Minibinder design against a Fusobacteriaceae FMN-binding domain-containing protein

The target is an FMN-binding domain-containing protein from Fusobacteriaceae.

Target sequence: MKKLITGIFILGSLTAFAGQFRDGVYRGVFVSGQETQVEVQFKLTDDVISATKYRTLFYKGQDYLKNESLKDQKEKFEAALNSTQGKKIDEALETLYKPEDIPRAGASVRASKIRAAMQNAINNGVYTPDK

Starting binder: MSEEEIRRLYREVDRRYEKVKDSGVSPKIERLLFQILALLMIMLPIAKAIRRKRAEGGEEAEEEIKELEEEMEELLRRARELLRELEEEERRRQ

A model of the two together, with the target as the first chain:
């Protein structure tokens, strides 16, 4: 049992192969009912995250990208997403998985949505616009 | 549903969503389009996993394929329901 955990950790350390994921733009989603609808976009270059943004941010039935009264909460969502910039994608996903490393109470909820959306993005592969 | 079919539908829905997203003219159509788009993006990895498991073969892979196909069927059912709502809303606005 503990040896499987050790094995996973060793594989995690060795997965630092450059170019594990194709370079390009990625888009991923997280949806929970009708009240939470999230789409993120980011770029990977040698597995390093850049150019993060929300394309859609519906939370608790409100559009955080269009509603000016929600600017403070929108900024918290943006800060959480943008904090992944400069990290390798596998490293960022591990950080977002450990909510105890995110000190603010609401931060773990935002982190789980971002992690799910980013995981969906790499599972989908590079975004190819309409040809 | 194949990976290729899902990607084709995704590109069509995404194109429509991009045009509606910033217009502000129809928030309901925008939300329906995003929900359909999101279902397609969730279905895509499932279709890829099914393709990989079929290439592996064997009894264990077939069991996993059955579970993945059941999840795909549920997602398709929800997508068809949303498409009906979208068509109804588009008719009401004409």
């Amino acid at each position: 049992m503990k040896k499987l955990i050790t094995g996973i950790f060793i594989l995690g350390s060795l997965t630092a192969f450059a170019g594990q994921f194709r370079d390009g733009v990625y888009r991923g989603v997280f949806v929970s009912g009708q009240e939470t609808q999230v789409e993120v976009q980011f770029k990977l270059t040698d597995d390093v995250i850049s150019a993060t943004k929300y394309r859609t941010l519906f939370y608790k039935g409100q559009d955080y990208l269009k509603n000016e009264s929600l600017k403070d909460q929108k900024e918290k969502f943006e800060a959480a997403l943008n904090s992944t910039q400069g990290k390798k994608i596998d490293e960022a996903l591990e950080t977002l998985y450990k909510p105890e490393d995110i000190p603010r109470a609401g931060a773990s909820v935002r982190a789980s949505k971002i992690r799910a959306a980013m995981q969906n993005a790499i599972n989908n592969g590079v975004y190819t616009p309409d040809k | 549903m194949s990976e290729e079919e899902i990607r084709r539908l995704y590109r069509e829905v995404d194109r429509r969503y991009e045009k509606v997203k910033d217009s502000g003219v129809s928030p309901k159509i925008e939300r329906l389009l995003f929900q359909i788009l999101a279902l397609l993006m969730i279905m895509l990895p499932i279709a890829k996993a099914i393709r990989r498991k079929r290439a592996e073969g064997g009894e264990e892979a077939e069991e996993e394929i059955k579970e993945l196909e059941e999840e795909m069927e549920e997602l398709l059912r929800r997508a068809r329901e949303l498409l009906r709502e979208l068509e109804e809303e588009e008719r009401r606005r004409q």

All structures and changes in binding described here are computed, and none has been measured.

1. P45V is predicted to impair binding severely relative to the starting design, which serves as the baseline. Pro45, in the binder's second helix, rests against target Asn123 and Asn124, whereas the valine mutant has no reliable bound arrangement. The compact ring, or the bend proline can give a helix, may be what fits here.

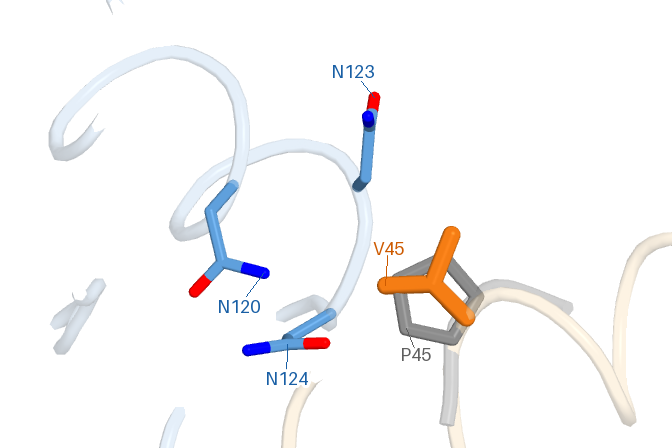
P45V, laid onto the baseline pose, near target Asn120, Asn123 and Asn124, with the old side chain gray, the new one orange and target residues blue. Throughout, dashed lines are the polar contacts of just the one model drawn; a bond that most other predictions lack is treated as absent in the text.

2. F34L is computed to be unfavorable. Phe34, in the second helix, covers target strand residues Val29, Gln37, Glu39 and Thr56, while leucine makes only a backbone hydrogen bond to target Gln37. Binder Tyr17 also loses its bond to target Thr56. A few contacts form elsewhere, but they apparently cannot replace a flat ring spanning the strands.

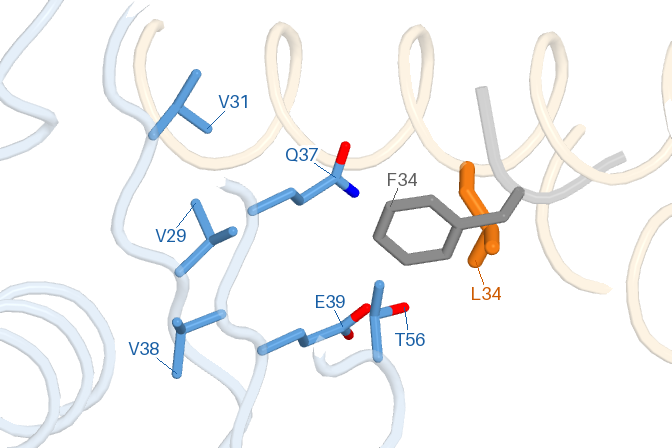
F34L with target Val29, Gln37, Glu39 and Thr56.

3. With R7N/E18Q/F34I, binding is predicted to be greatly impaired. In the baseline's first helix, Arg7 bonds to the backbone of target Asn124 and Glu18 forms a salt bridge with target Arg55. The mutant removes both charges along with the Phe34 ring and cannot be placed with confidence, so the three effects are inseparable.

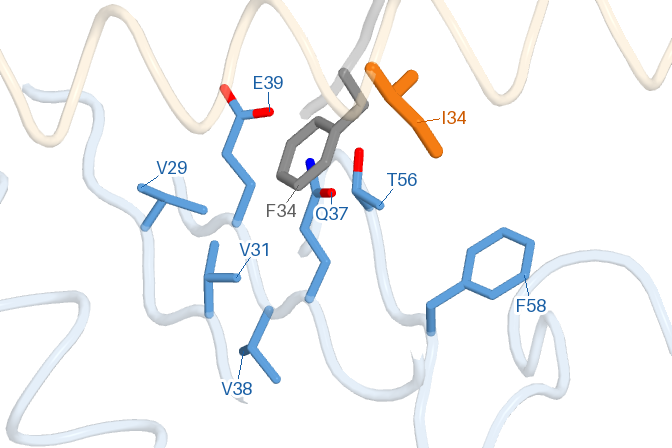
F34I with target Val29, Gln37, Glu39, Thr56 and Phe58.

4. F34L/L37Y/M41H is computed to be highly unfavorable. Met41 lies across target Arg27, Gly28 and Val29, and binder Leu37 just grazes target Glu39. No dependable complex emerges. F34L already carries a cost alone, and two rigid, polar rings on the same helix face may add to it.

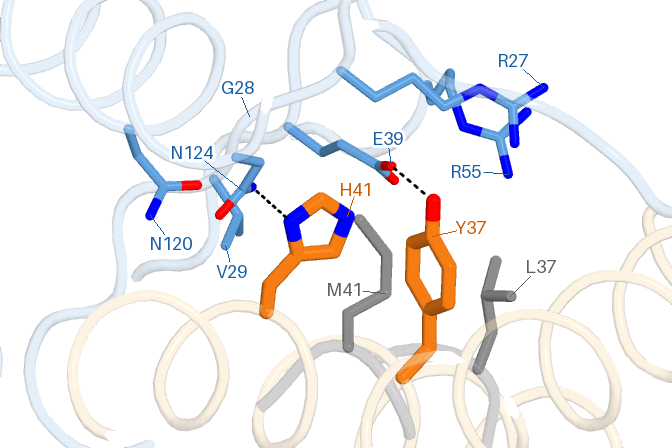
M41H and L37Y with target Arg27, Gly28, Val29 and Glu39.

5. R7Y/K21E/P45N is predicted to impair binding. The binder adopts a different pose: Tyr7 brushes target Ser32 and Gly33, Glu21 bonds to target Ser108, and Asn45 bonds to the backbone of target Val29. Reversing the Lys21 charge might seem helpful beside target Arg55, but the relocated binder does not test that pairing.

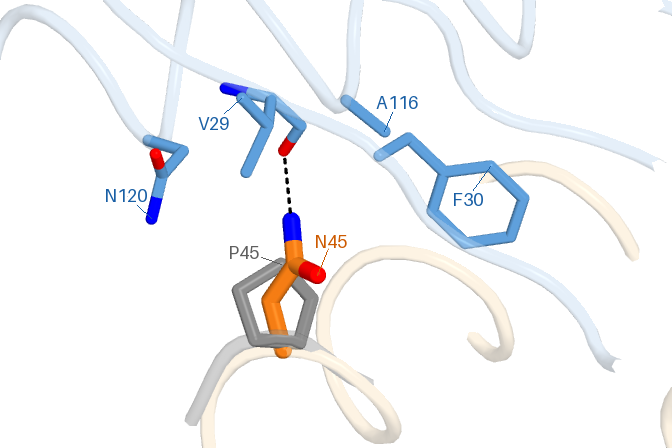
P45N, with the old binder laid onto the new pose, near target Val29, Phe30, Ala116 and Asn120.

6. I42L/K48M is predicted to improve binding, and the mutant becomes the baseline. Both replacements are in the second helix. Leucine, like isoleucine, only skims target Val29 and Asn120. Methionine trades the lysine's hydrogen bonds to the backbone of target Asn123 and Asn124 for packing against Asn124. That suggests a nonpolar chain is acceptable here, although neither replacement is tested alone.

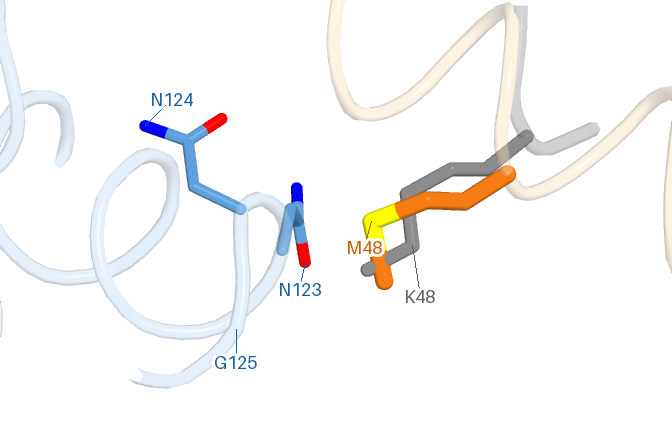
K48M with target Asn123, Asn124 and Gly125.

7. R7L/L44S/P45L is computed to be very unfavorable. Baseline Arg7, Leu44 and Pro45 all meet target Asn124, at the end of a helix. Changing them together leaves no trustworthy pose, plausibly because that whole patch loses its fit.

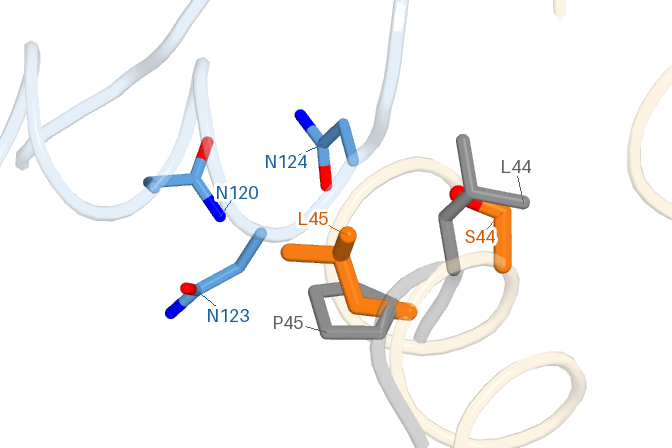
P45L and L44S, laid onto the baseline pose, with target Asn120, Asn123 and Asn124.

8. For E18R/F34Y/L44K, the prediction is sharply impaired binding. Arg18 puts a positive charge where glutamate pairs with target Arg55, Tyr34 adds a hydroxyl to the ring over the strands, and Lys44 replaces the leucine against target Asn124. Charge repulsion is a reasonable suspect, but without a reliable complex it cannot be singled out.

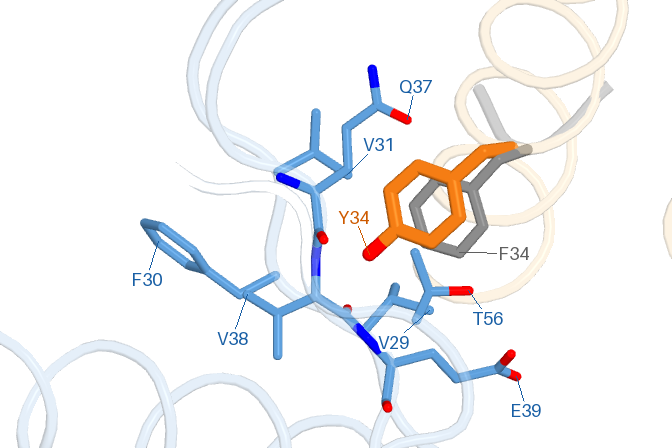
F34Y, laid onto the baseline pose, with target Val29, Gln37, Glu39 and Thr56.

9. D14L/E18D/L42Q is also computed to be strongly unfavorable. Baseline Asp14 forms salt bridges with target Arg27 and Arg55, and Glu18 also pairs with Arg55. The mutant removes one acid, shortens the other and makes the peripheral Leu42 polar. Its placement is uncertain, perhaps because the target arginines are left poorly matched.

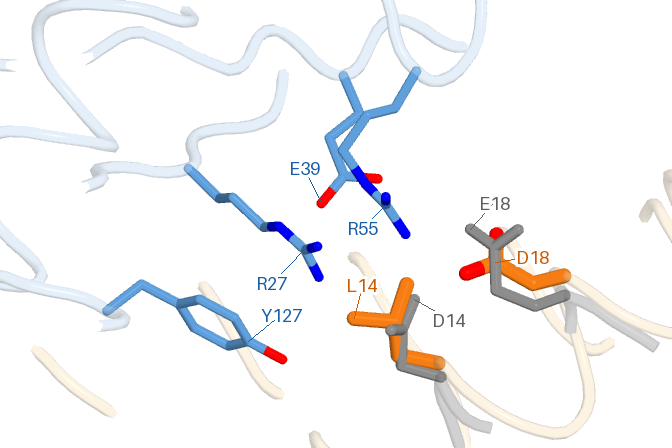
D14L and E18D, laid onto the baseline pose, with target Arg27, Glu39, Arg55 and Tyr127.

10. R31H/L42R/L44K is predicted to impair binding. In the second helix, His31 bonds to target Gln34 and Gln37 but loses the arginine's packing on target Phe58. Arg42 hardly reaches target Asn120. Lys44 keeps contact with target Asn124 and bonds to its backbone, while binder Arg7 loses that bond. The new hydrogen bonds apparently fail to offset the losses.

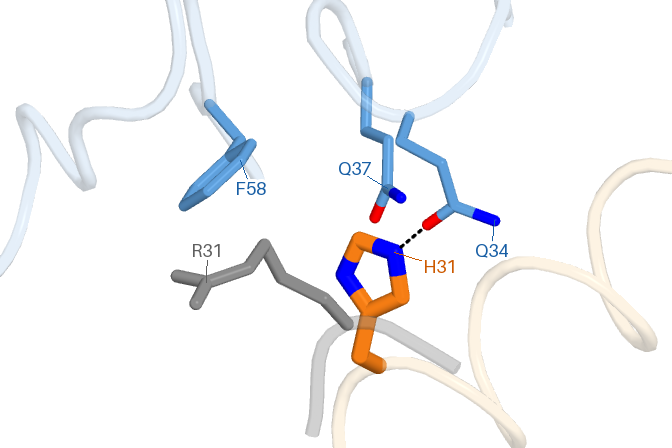
R31H with target Gln34, Gln37 and Phe58.

11. Y10Q is computed to be favorable and is carried into the baseline. Tyr10, in the first helix, bonds to target Glu39 and leans on target Tyr127; glutamine instead bonds to target Asn124. The pose shifts, and binder Met41 leaves target Arg27 while gaining a backbone hydrogen bond to Asn124. The slimmer side chain may let the binder settle against the target helix.

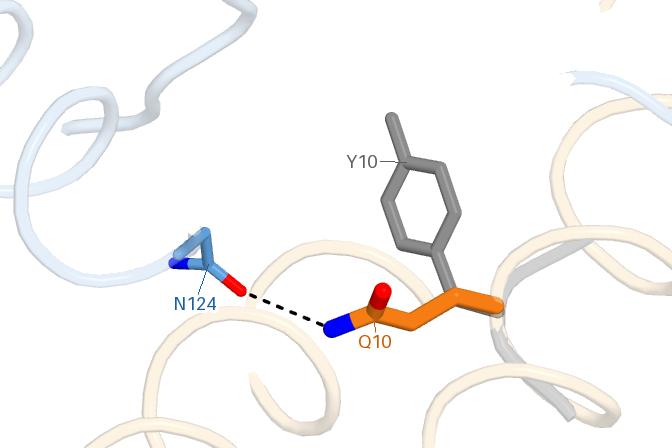
Y10Q, with the old binder laid onto the new pose, beside target Asn124.

12. R31N alone is predicted to impair binding severely. Asparagine keeps the hydrogen bond to target Gln37 but no longer packs against target Phe58, and binder Gln35 loses its bond to target Gln34. Histidine also misses Phe58, which suggests that the length of arginine and its ability to lie against an aromatic ring matter more than hydrogen bonding alone.

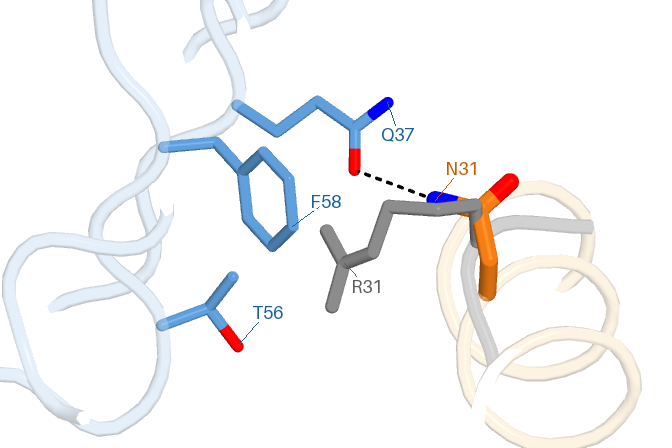
R31N with target Gln37, Thr56 and Phe58.

13. V20A/Q35L/L82A is predicted to improve binding and takes over as the baseline. Leu35, in the second helix, gives up the glutamine's bond to target Gln34 and sits against Gly33 in the same target loop. Binder Arg31 and Leu32 gain packing on that Gln34, and Arg31 adds a backbone bond to target Gln37. Closer seating on the loop could explain the gain. Positions 20 and 82 have no persistent target contact before or after, but indirect contributions remain possible.

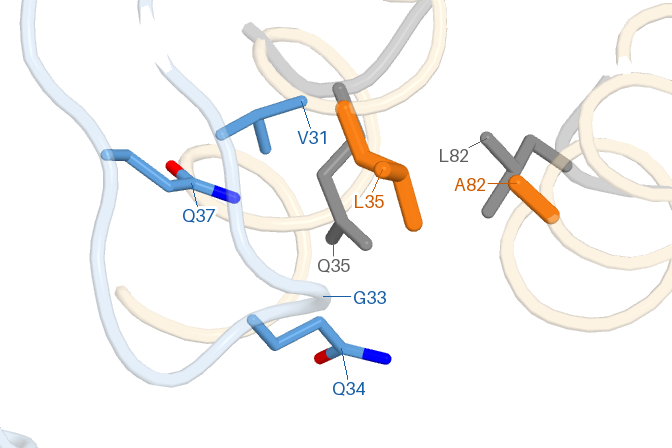
Q35L and L82A, with target Val31, Gly33, Gln34 and Gln37.

14. D14N/F34Y/E85D is computed to be highly unfavorable. Asn14 loses the salt bridge to target Arg27, and the shorter Asp85, in the third helix, no longer reaches target Gln34. Tyr34 bonds to target Glu39 but lifts off target Val29. As the pose shifts, binder Gln10, Tyr17 and Glu18 lose their links to target Asn124, Thr56 and Arg55, respectively. Conservative replacements can together undo much of a polar network.

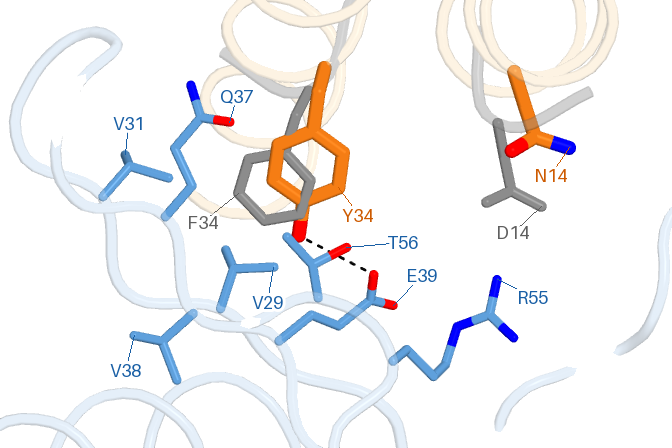
F34Y and D14N with target Val29, Gln37, Glu39, Arg55 and Thr56.

15. Binding is predicted to be much impaired by R31N/L32R. Asn31 again retains only a hydrogen bond to target Gln37, and Arg32 makes slight contact where leucine packs on target Gln34. Binder Lys21, Leu35 and Ala38 lose contacts with target Lys66, Gly33 and Val31, respectively. R31N is very costly by itself, so the share of L32R is unclear.

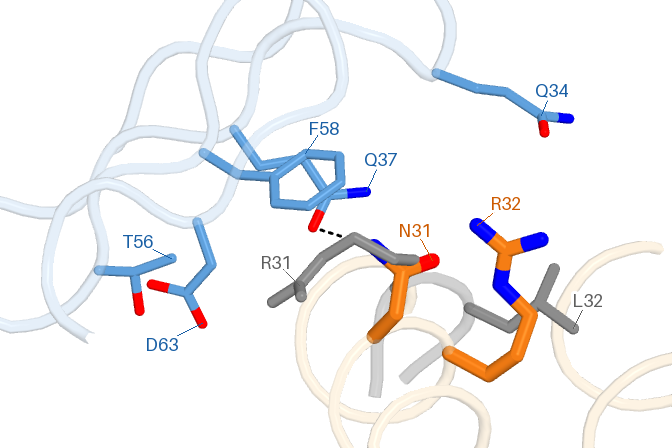
R31N and L32R with target Gln34, Gln37 and Phe58.

16. Y17E/E30F/L35I is computed to be strongly unfavorable. It removes the tyrosine that bonds to target Thr56 and the glutamate that pairs with target Lys66, and it changes the branching of the side chain against target Gly33. Any relief of repulsion between Glu30 and target Asp63 seems insufficient, as no convincing pose results.

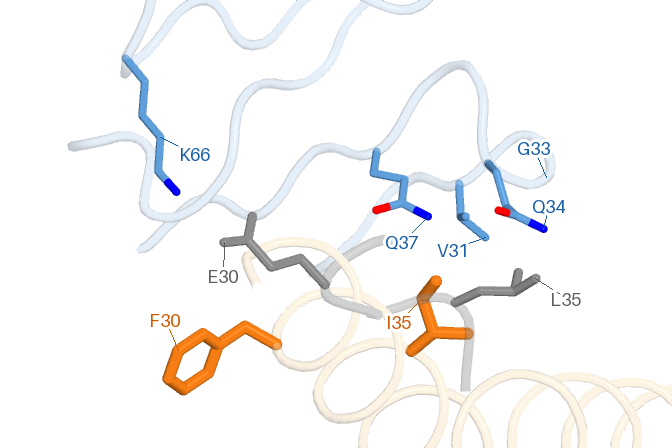
L35I and E30F, laid onto the baseline pose, with target Gly33, Gln34 and Lys66.

The best design overall is mutant 13, which carries Y10Q/V20A/Q35L/I42L/K48M/L82A. It has a confidently modelled interface and is predicted to bind far better than the starting design.

Final binder: MSEEEIRRLQREVDRRYEKAKDSGVSPKIERLLFLILALLMLMLPIAMAIRRKRAEGGEEAEEEIKELEEEMEELLRRAREALRELEEEERRRQ

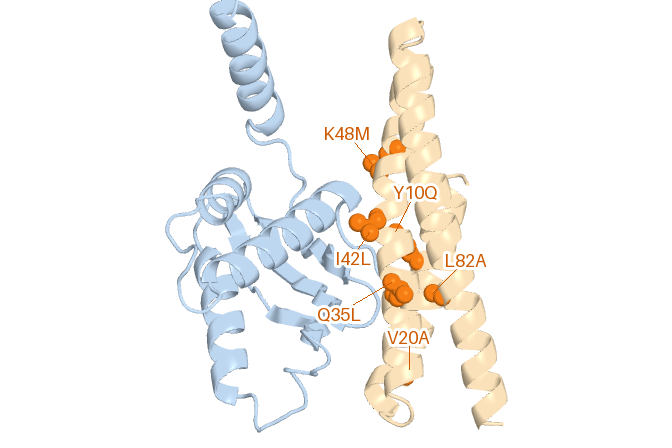
The final complex, with the target pale blue, the binder pale orange and side chains that differ from the start as orange spheres.

The predictions favor a second helix that lies closely along the target. Single replacements support three of its residues: the flat, nonpolar ring of Phe34 over target Val29, Gln37, Glu39 and Thr56, the long side chain of Arg31 against target Phe58, and Pro45 beside target Asn123. In the first helix, glutamine is preferred to tyrosine at position 10, where it bonds to target Asn124.

Support for the rest comes from contacts and combined replacements. The models favor nonpolar Leu32 and Leu35 against the target loop at Gly33 and Gln34, and Met41 and Leu44 against target Asn124. They also favor acids at positions 14, 18 and 30, facing target Arg27, Arg55 and Lys66, with Tyr17 and Glu85 bonding to target Thr56 and Gln34.

The predictions argue against shortening Arg31, replacing Phe34 or Pro45, or removing the acids that face the target's positive charges. They also caution against counting on extra hydrogen bonds where packing is lost, since several mutants gain such bonds and still fall below the baseline.